Design review: a minibinder for JNK pathway associated phosphatase

The most distinctive residue of this site is a cysteine, the one that leads into the phosphate-binding loop of JNK pathway associated phosphatase. All structures and outcomes described here came from computer prediction, and real binding may differ.

Target sequence: TVDLELNRIPGIYARDAEQLSKNKVTHILSVHDSARPMLEGVKYLCIPAADSPSQNLTRHFKESIKFIHECRLQGEGCLVHCLAGVSRSVTLVIAYIMTVTDFGWEDALHTVRAGRSCANPNLGFQRQLQEFEKHEVHQYRQWLKEEYGENPLRDAEEAKNILATPGILKYWAFLRRL

Starting binder, 66 residues: QEKLEIILIKPVYEDKKNPKLLIVQMILDDNGNGTMEILAGDISSPAVQKELKEVERDFEILKAAQ

A model of the two together, with the target as the first chain:
């Protein structure tokens, strides 16, 4: 029974990979308790992690950031996903945004708060992002620059342009008309 | 009830020298209902708008296949 439920997940990913291949998705970061590689031809990073305030996600930030960044530098798409909870994927994405920009955790969270409060990291993960900002993110930014050089994607410049655009909810309303 | 969250992170190019940041969240439930939201992206950019339409088309296909 458990195996049948887990087998449904690979079927979804097989169609996801085929449908998203037009967007050059070549990397999948799976962050959930049963994460394992499912699709052929796709590079995986699998992080077993619970959606719990006591789960230490910080220990996985560096490998996650490396995985996402290398994919983007190739001009390709990275898919970050989790099941049952939306907190883990968003937390890793916020940590990545903080590393490739000069944003603190609040500005990075504001960028990704699309009017869906249930998509916020849980309070434990928010505390981990705060500690990351205070103690580690500057070292990660330096590490990223040393490992990959100047960021050709201009993420810091783009993030400032995004925050300068007023009315994120207005842009969400624009998308719903599509 | 189990939800699948998919966050797509990719560059979008207005031209070869001008990459734009795009991060899209897609949430899909067991009933084929789902939402798509931009987590980061310059919506005023025509290149970003074009890419979002393509991602939405792919997301609609995924929802219908549930």
């Amino acid at each position: 029974t458990v195996d049948l439920e887990l087998n449904r997940i690979p079927g979804i990913y097989a169609r996801d990979a085929e449908q998203l291949s037009k967007n050059k998705v070549t990397h999948i970061l799976s962050v959930h308790d049963s994460a394992r590689p499912m699709l052929e031809g796709v590079k995986y990073l699998c992080i077993p992690a619970a959606d719990s305030p006591s789960q230490n996600l910080t220990r996985h930030f560096k490998e996650s950031i490396k995985f996402i960044h290398e994919c983007r530098l190739q001009g390709e798409g990275c898919l970050v996903h989790c099941l049952a909870g939306v907190s883990r994927s968003v937390t890793l994405v916020i940590a990545y945004i903080m590393t490739v920009t000069d944003f603190g955790w609040e500005d990075a969270l504001h960028t990704v708060r699309a009017g869906r409060s249930c998509a916020n990291p849980n309070l434990g993960f928010q505390r981990q992002l705060q500690e990351f900002e205070k103690h580690e993110v500057h070292q990660y930014r330096q590490w990223l620059k040393e490992e990959y050089g100047e960021n050709p994607l201009r993420d810091a410049e783009e993030a400032k342009n995004i925050l300068a655009t007023p009315g994120i909810l207005k842009y969400w309303a624009f998308l719903r008309r599509l | 009830q189990e939800k699948l969250e998919i966050i797509l992170i990719k560059p979008v190019y207005e031209d070869k020298k001008n990459p734009k940041l795009l991060i899209v969240q897609m949430i899909l439930d067991d009933n084929g209902n789902g939402t798509m939201e931009i987590l980061a992206g310059d919506i005023s950019s025509p290149a970003v708008q074009k890419e979002l339409k393509e991602v939405e088309r792919d997301f609609e296909i995924l929802k219908a296949a549930q």

In the starting model, the binder's first strand paired backbone to backbone with the target from C78 through that cysteine, C82, to A84. Two more strands and a helix met the surrounding surface. Each design carried one or more replacements in the binder and was compared with the current lead, initially the starting sequence.

Design 1. I9->V and P19->A were tried together. I9, on the first strand, had packed against target I68, R72 and V93, and loop residue P19 against target L153. The variant was predicted to have lower affinity and was dropped. V9 kept its backbone bond to target C78 but lost V93, while A19 still met L153. The shorter valine may have underfilled its pocket, though losing proline's rigidity could also have mattered.

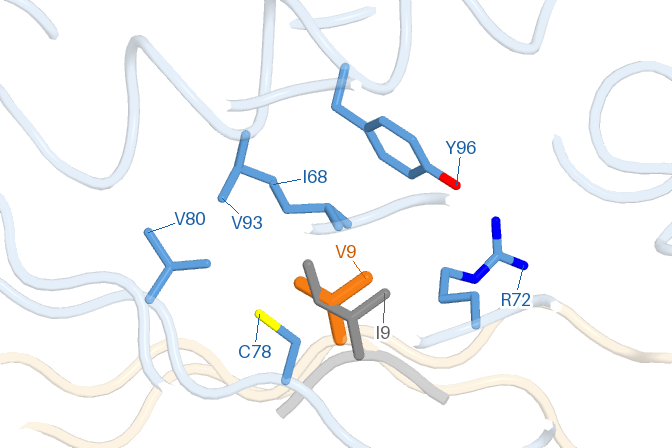
I9->V beside target I68, R72, C78 and V93, with the old side chain gray, the new one orange and target residues blue. Dashes in these pictures mark polar contacts in a single prediction; the text counts only contacts that most of the models share.

Design 2. A40->L changed a third-strand residue that had grazed target T111 and I162, and I61->A a helix residue with no lasting target contact. The predicted binding outcome was a gain, and this became the current lead. L40 packed against target A159 and I162, while A61 stayed clear. Leucine's longer reach into a nonpolar patch was the likelier cause, although neither replacement was tested alone.

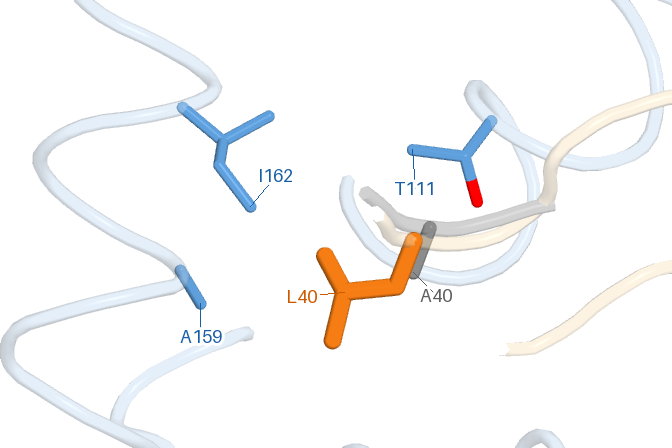
A40->L with target T111, A159 and I162.

Design 3. E5->L and E56->D came next. On the first strand, E5 had paired with and packed on target C82 and hydrogen-bonded to target S89; E56, in the helix, had brushed target L178. For modelled binding, the pair was severely detrimental. L5 packed on target V86 but lost both hydrogen bonds, and D56 made no stable contact. Leucine cannot hydrogen-bond through its side chain, which may have counted against it beside a loop built to hold phosphate.

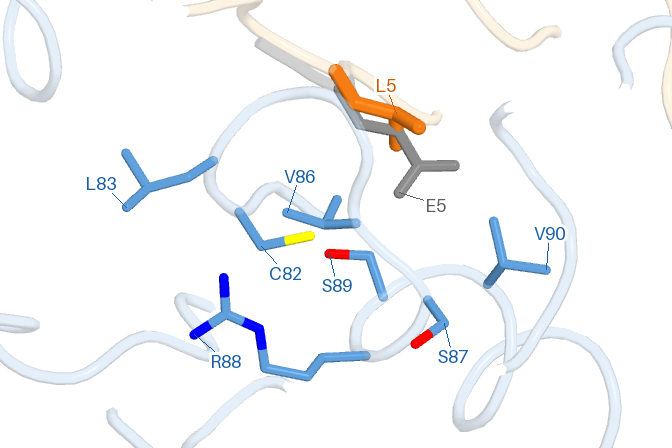
E5->L with target C82, V86 and S89.

Design 4. E56->K alone reversed the charge of the helix residue that had just reached target L178. The modelled complex strengthened, and the variant became the current lead. K56 packed against L178, so lysine's long hydrocarbon stem may have offered leucine a better surface than glutamate did.

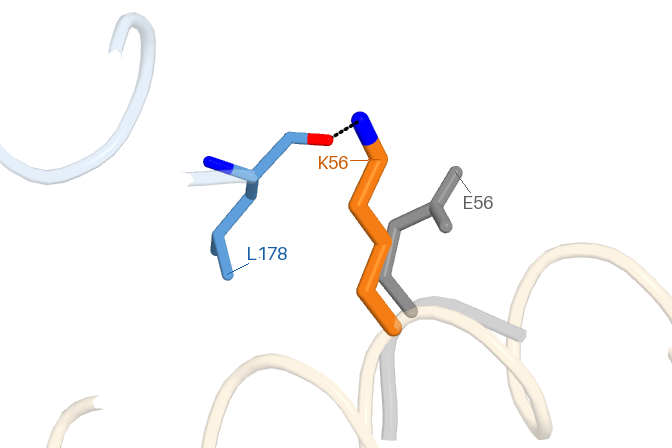
E56->K with target L178.

Design 5. K3->R was combined with Q49->N. First-strand K3 had a backbone bond to target A84 and packed on target V86; Q49, in the helix, had no regular partner. This was predicted to be a strongly affinity-reducing change. R3 kept the backbone bond but left V86, and binder E2 and L4 lost their packing on target A84 and L83. Arginine's broader tip may have unsettled the start of the strand, though N49, still out of contact, could have contributed.

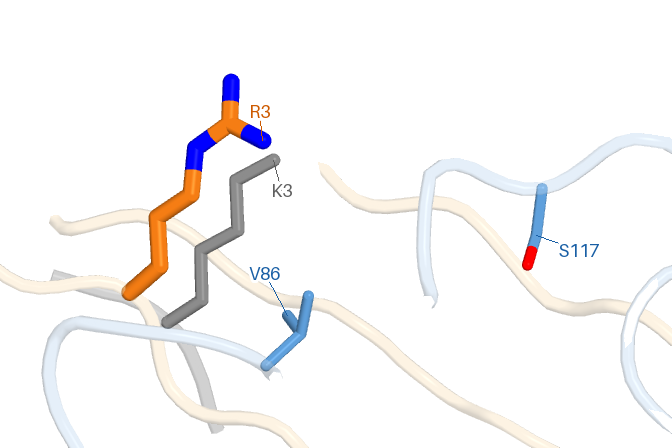
K3->R with target V86 and S117.

Design 6. P11->K, L21->E and I43->L all fell in loops. P11 had rested on target G75 and E76, L21 had packed on target R72 and made a backbone hydrogen bond with target E158, and I43 had skimmed target K170. The computed binding outcome was a heavy loss, with no reliable placement of the binder. A more flexible loop, or a new acid near E158, might have been responsible, but there were no contacts to check.

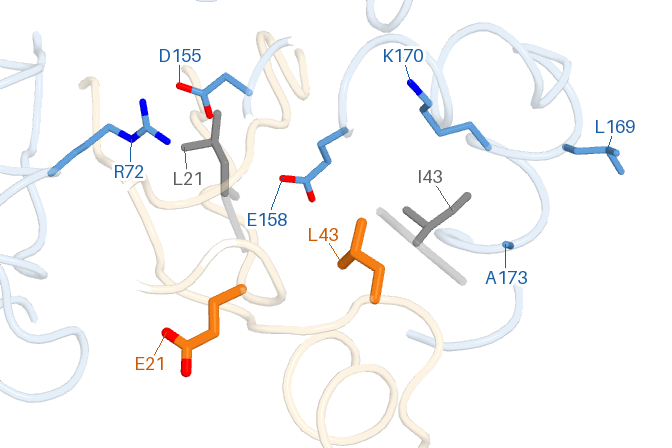
L21->E and I43->L, overlaid on the earlier design's pose, with target R72, E158 and K170.

Design 7. D29->Y altered a second-strand residue that had only fleetingly met target R8. It was predicted to be highly detrimental to binding, and the binder's position became uncertain. So slight a contact did not explain the result; the aspartate may instead have supported the binder's own fold.

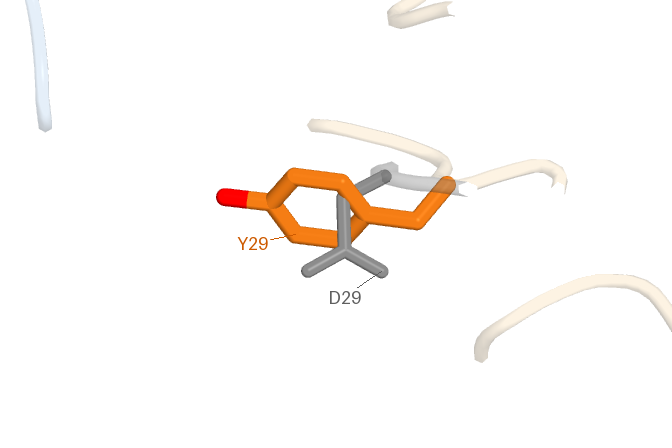
D29->Y, with no target residue near enough to be drawn.

Design 8. I7->R, L21->Y and Q49->D were made together. I7, midway along the first strand, had paired with target V80 and packed on target S89, V90 and V93. L21 had met target R72 and E158, and Q49 had no consistent contact. The predicted complex weakened sharply and had no dependable pose. A charged arginine against largely nonpolar residues was the obvious suspect, although it was not tested separately.

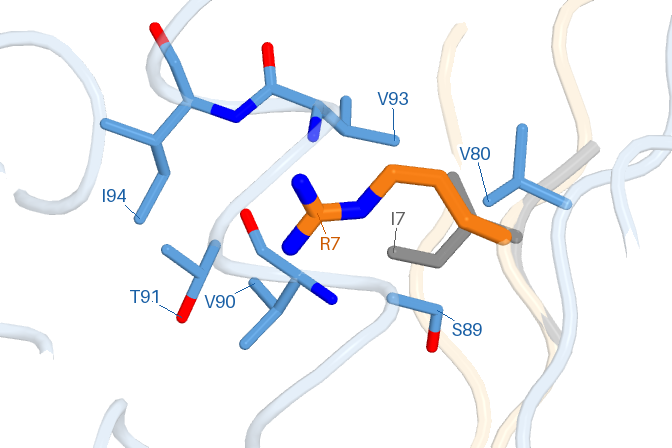
I7->R, overlaid on the earlier design's pose, with target V80, S89, V90 and V93.

Design 9. I27->Y enlarged a second-strand residue that had packed on target A119. The variant was computed to have reduced affinity. Y27 lay against target R116 instead, and binder K3 and E5 lost their backbone bonds to target A84 and C82. The ring may have been too bulky, displacing the neighboring strand at a cost that new packing by binder I6 and L40 did not repay.

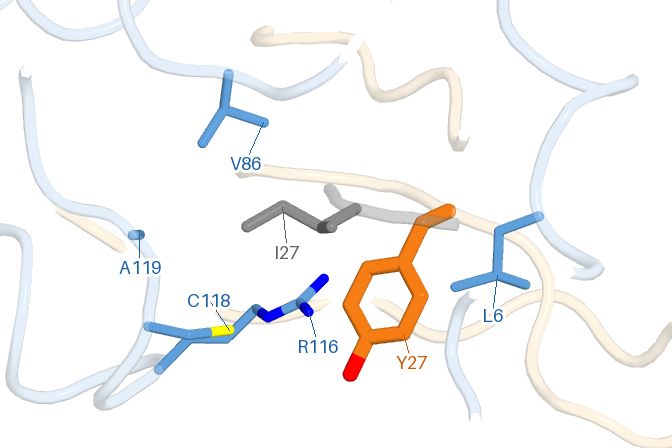
I27->Y with target V86, R116, C118 and A119.

Design 10. E5->S, N18->K and K56->E were combined. E5 had bonded to target C82 and S89 and packed on target V86, loop residue N18 had grazed target P152 and R154, and K56 had packed on target L178. The predicted binding outcome was a wash, so the current lead stayed. S5 preserved the glutamate's contacts, suggesting that hydrogen bonding mattered more there than charge. K18 brushed P152, and E56 now packed on L178, so that contact did not require lysine. Opposing effects could have cancelled.

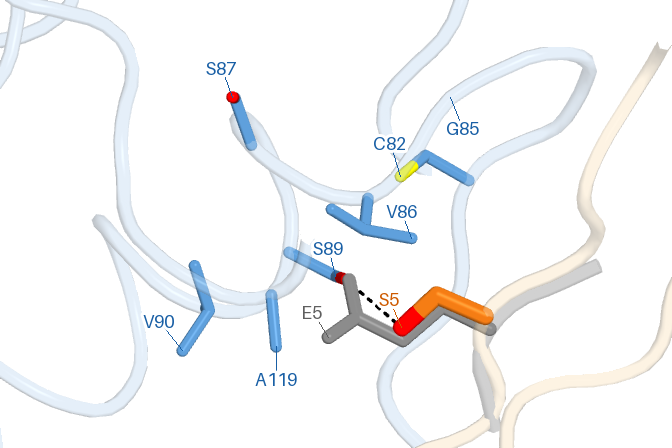
E5->S with target C82, V86 and S89.

Design 11. E37->K changed a third-strand residue that had lightly touched target Y171, and E51->A a helix residue that had lightly touched target N23. For predicted binding, the pair was neutral and was not kept. K37 packed on target V112 and S117, binder Q25 gained a hydrogen bond to S117, and A51 lay out of contact. The added contacts brought no net benefit.

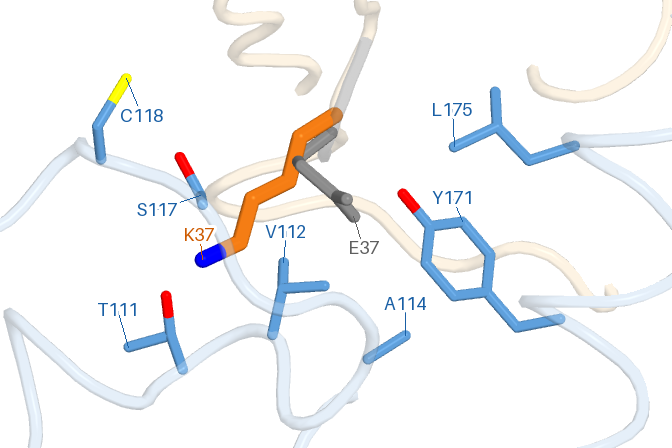
E37->K with target V112, S117 and Y171.

Design 12. E51->A returned, this time with R57->K, also in the helix. E51 had grazed target N23, and R57 had no persistent contact. The complex was predicted to strengthen, and this became the current lead. Neither new side chain held the target, but binder K20 gained packing on target E158 and L40 on target T111. The effect seemed indirect, and E51->A could not be credited alone, having also appeared in the neutral design 11.

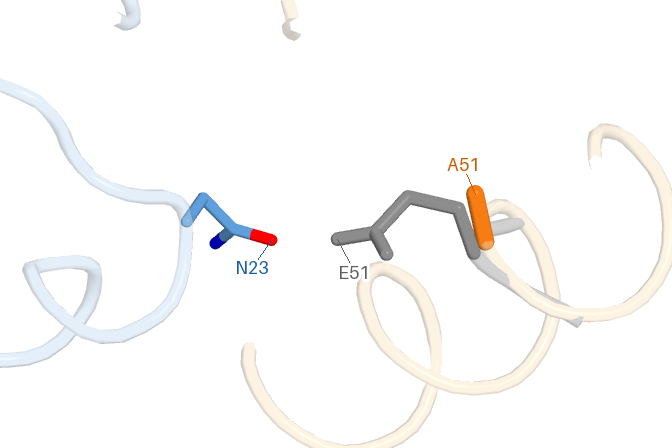
E51->A with target N23.

Design 13. E5->R was paired with P19->A. E5 had engaged target C82, V86 and S89, and P19 had rested on target L153. The variant was predicted to lose much of its affinity, and no trustworthy pose emerged. A long cation would plausibly clash with a loop suited to anions, though P19->A had also been part of the loss in design 1.

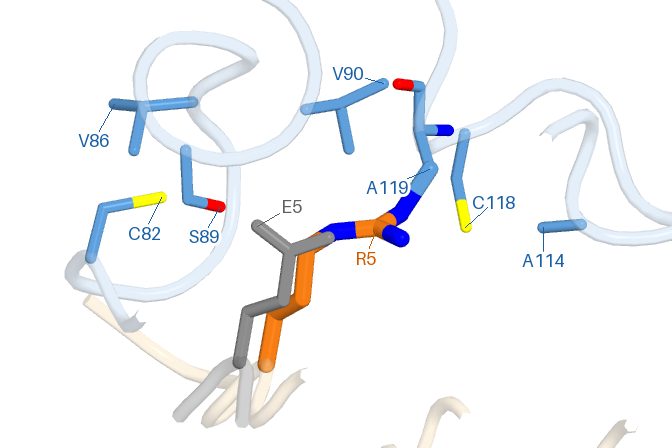
E5->R with target C82, V86, S89 and V90.

Design 14. L4->M altered a first-strand residue packed on target R8 and L83, and P11->A the loop residue lying over target G75, E76 and G77. The expected binding outcome was a large loss. M4 kept L83 and traded R8 for target I9, whereas A11 retained only a glancing touch on E76. Losing proline's ring and backbone restraint was a plausible cause, although methionine may have shared the blame.

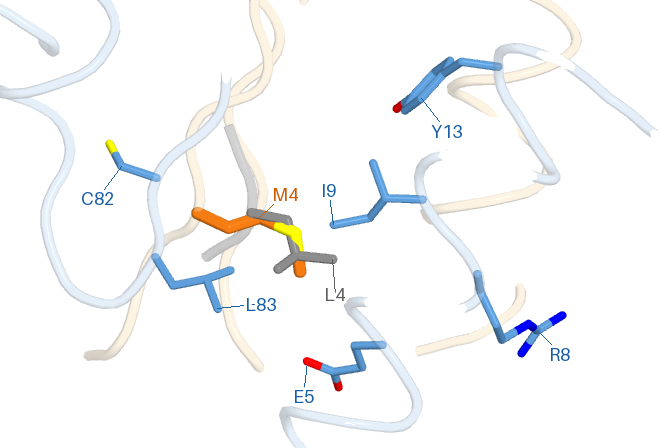
L4->M with target R8, I9 and L83.

Design 15. I9->L, Q25->V and D58->M were made together. I9 had packed on target I68 and R72, second-strand Q25 had skimmed target C118 and A119, and D58, in the helix, had hydrogen-bonded to target N23. For modelled binding, the set was beneficial and became the current lead. L9 kept its backbone bond and added packing on target C78 and Y96. M58 spread across target Q19, L20 and N23, while V25 only brushed A119. Fuller nonpolar packing at 9 and 58 probably helped, but their shares were unresolved.

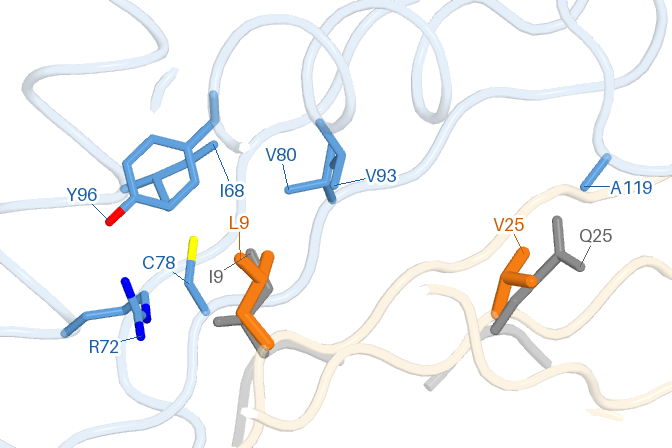
I9->L and Q25->V with target I68, R72, C78, Y96 and A119.

Design 16. I27->V, E37->P and I38->D changed the second and third strands, where the old residues had packed on target C118, R116 and Y171, respectively. The modelled complex weakened greatly. V27 and P37 made only marginal contacts, D38 met target R113 instead of Y171, and binder L9 lost its packing on target R72 and C78. Proline lacks a backbone NH and aspartate is a poor strand former, so the sheet may have distorted.

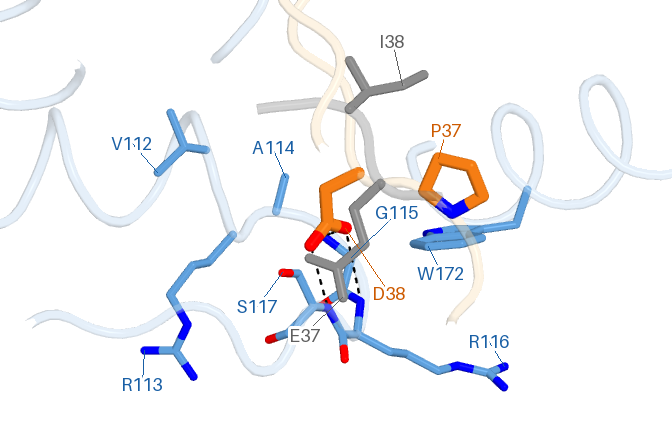
I38->D and E37->P with target R113, R116 and W172.

Design 17. L8->V shortened a first-strand residue that had loosely touched target N23, V25 and C78. This was predicted to be an affinity-neutral change and was not kept. V8 packed on target L79, while binder Y13, I38 and I43 each lost some packing. The position appeared to accept either aliphatic side chain.

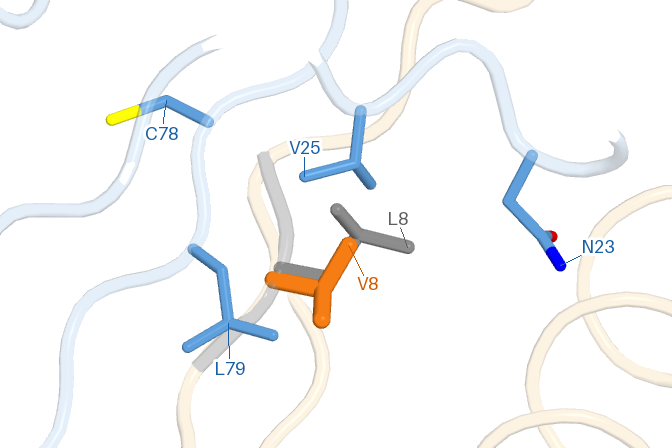
L8->V with target N23, V25, C78 and L79.

Design 18. E2->Y and I43->L both lay in loops. E2 had no stable partner, whereas I43 had packed on target K170, Y171 and F174. The predicted binding outcome was a steep loss, leaving the binder without a credible pose. I43->L had also been in design 6, so isoleucine's branching may have mattered, but both designs carried other replacements.

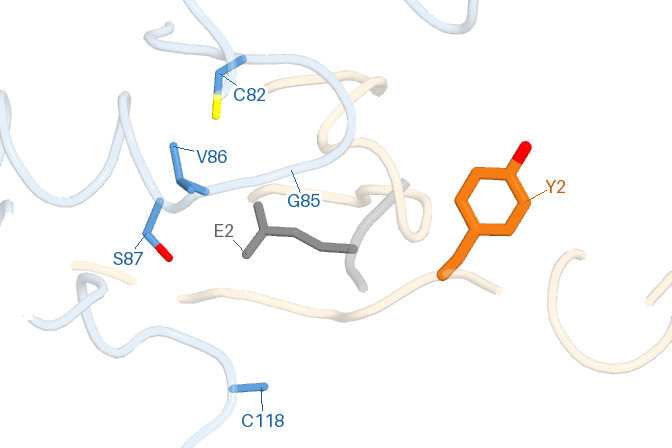
E2->Y, overlaid on the earlier design's pose, with target C82, G85, V86 and S87.

Design 15 was the best overall, with a confidently modelled interface and predicted binding far better than at the start. It carried I9->L, Q25->V, A40->L, E51->A, E56->K, R57->K, D58->M and I61->A.

Final sequence: QEKLEIILLKPVYEDKKNPKLLIVVMILDDNGNGTMEILLGDISSPAVQKALKEVKKMFEALKAAQ

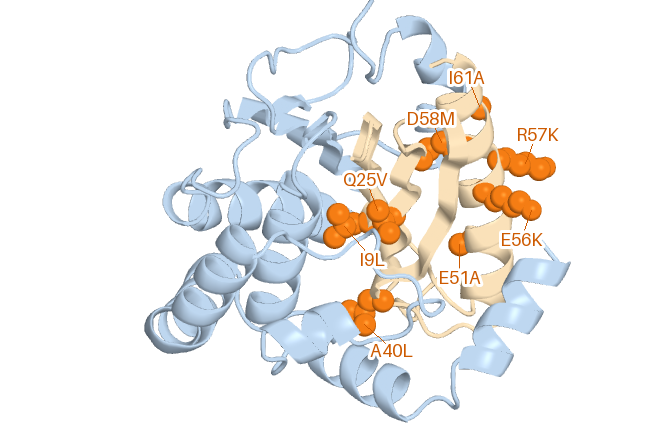
The whole final complex, with the target pale blue, the binder pale orange and the side chains that differ from the start as orange spheres.

Above all, the predictions favored an intact first strand, with binder positions 3, 5, 7 and 9 paired to target A84, C82, V80 and C78. Position 5 suited a hydrogen-bonding partner for target S89, either glutamate or serine. Position 7 suited isoleucine against target V90 and V93, and the best design had leucine at 9, reaching target I68 and Y96. Around that strand, the models favored nonpolar packing: binder P11 over target G75 to G77, I27 by target C118, L40 on target I162, I43 on target Y171 and F174, and M58 across target Q19 and L20. Binder K56 against target L178 gave the only predicted gain from a lone replacement, though it was not clearly needed later.

The predictions argued against tyrosine at binder positions 27 and 29. Less certainly, because the replacements came in groups, they also disfavored arginine at 3, 5 or 7, leucine at 5 or 43, loss of proline at 11 or 19, and strand-breaking residues at 37 and 38.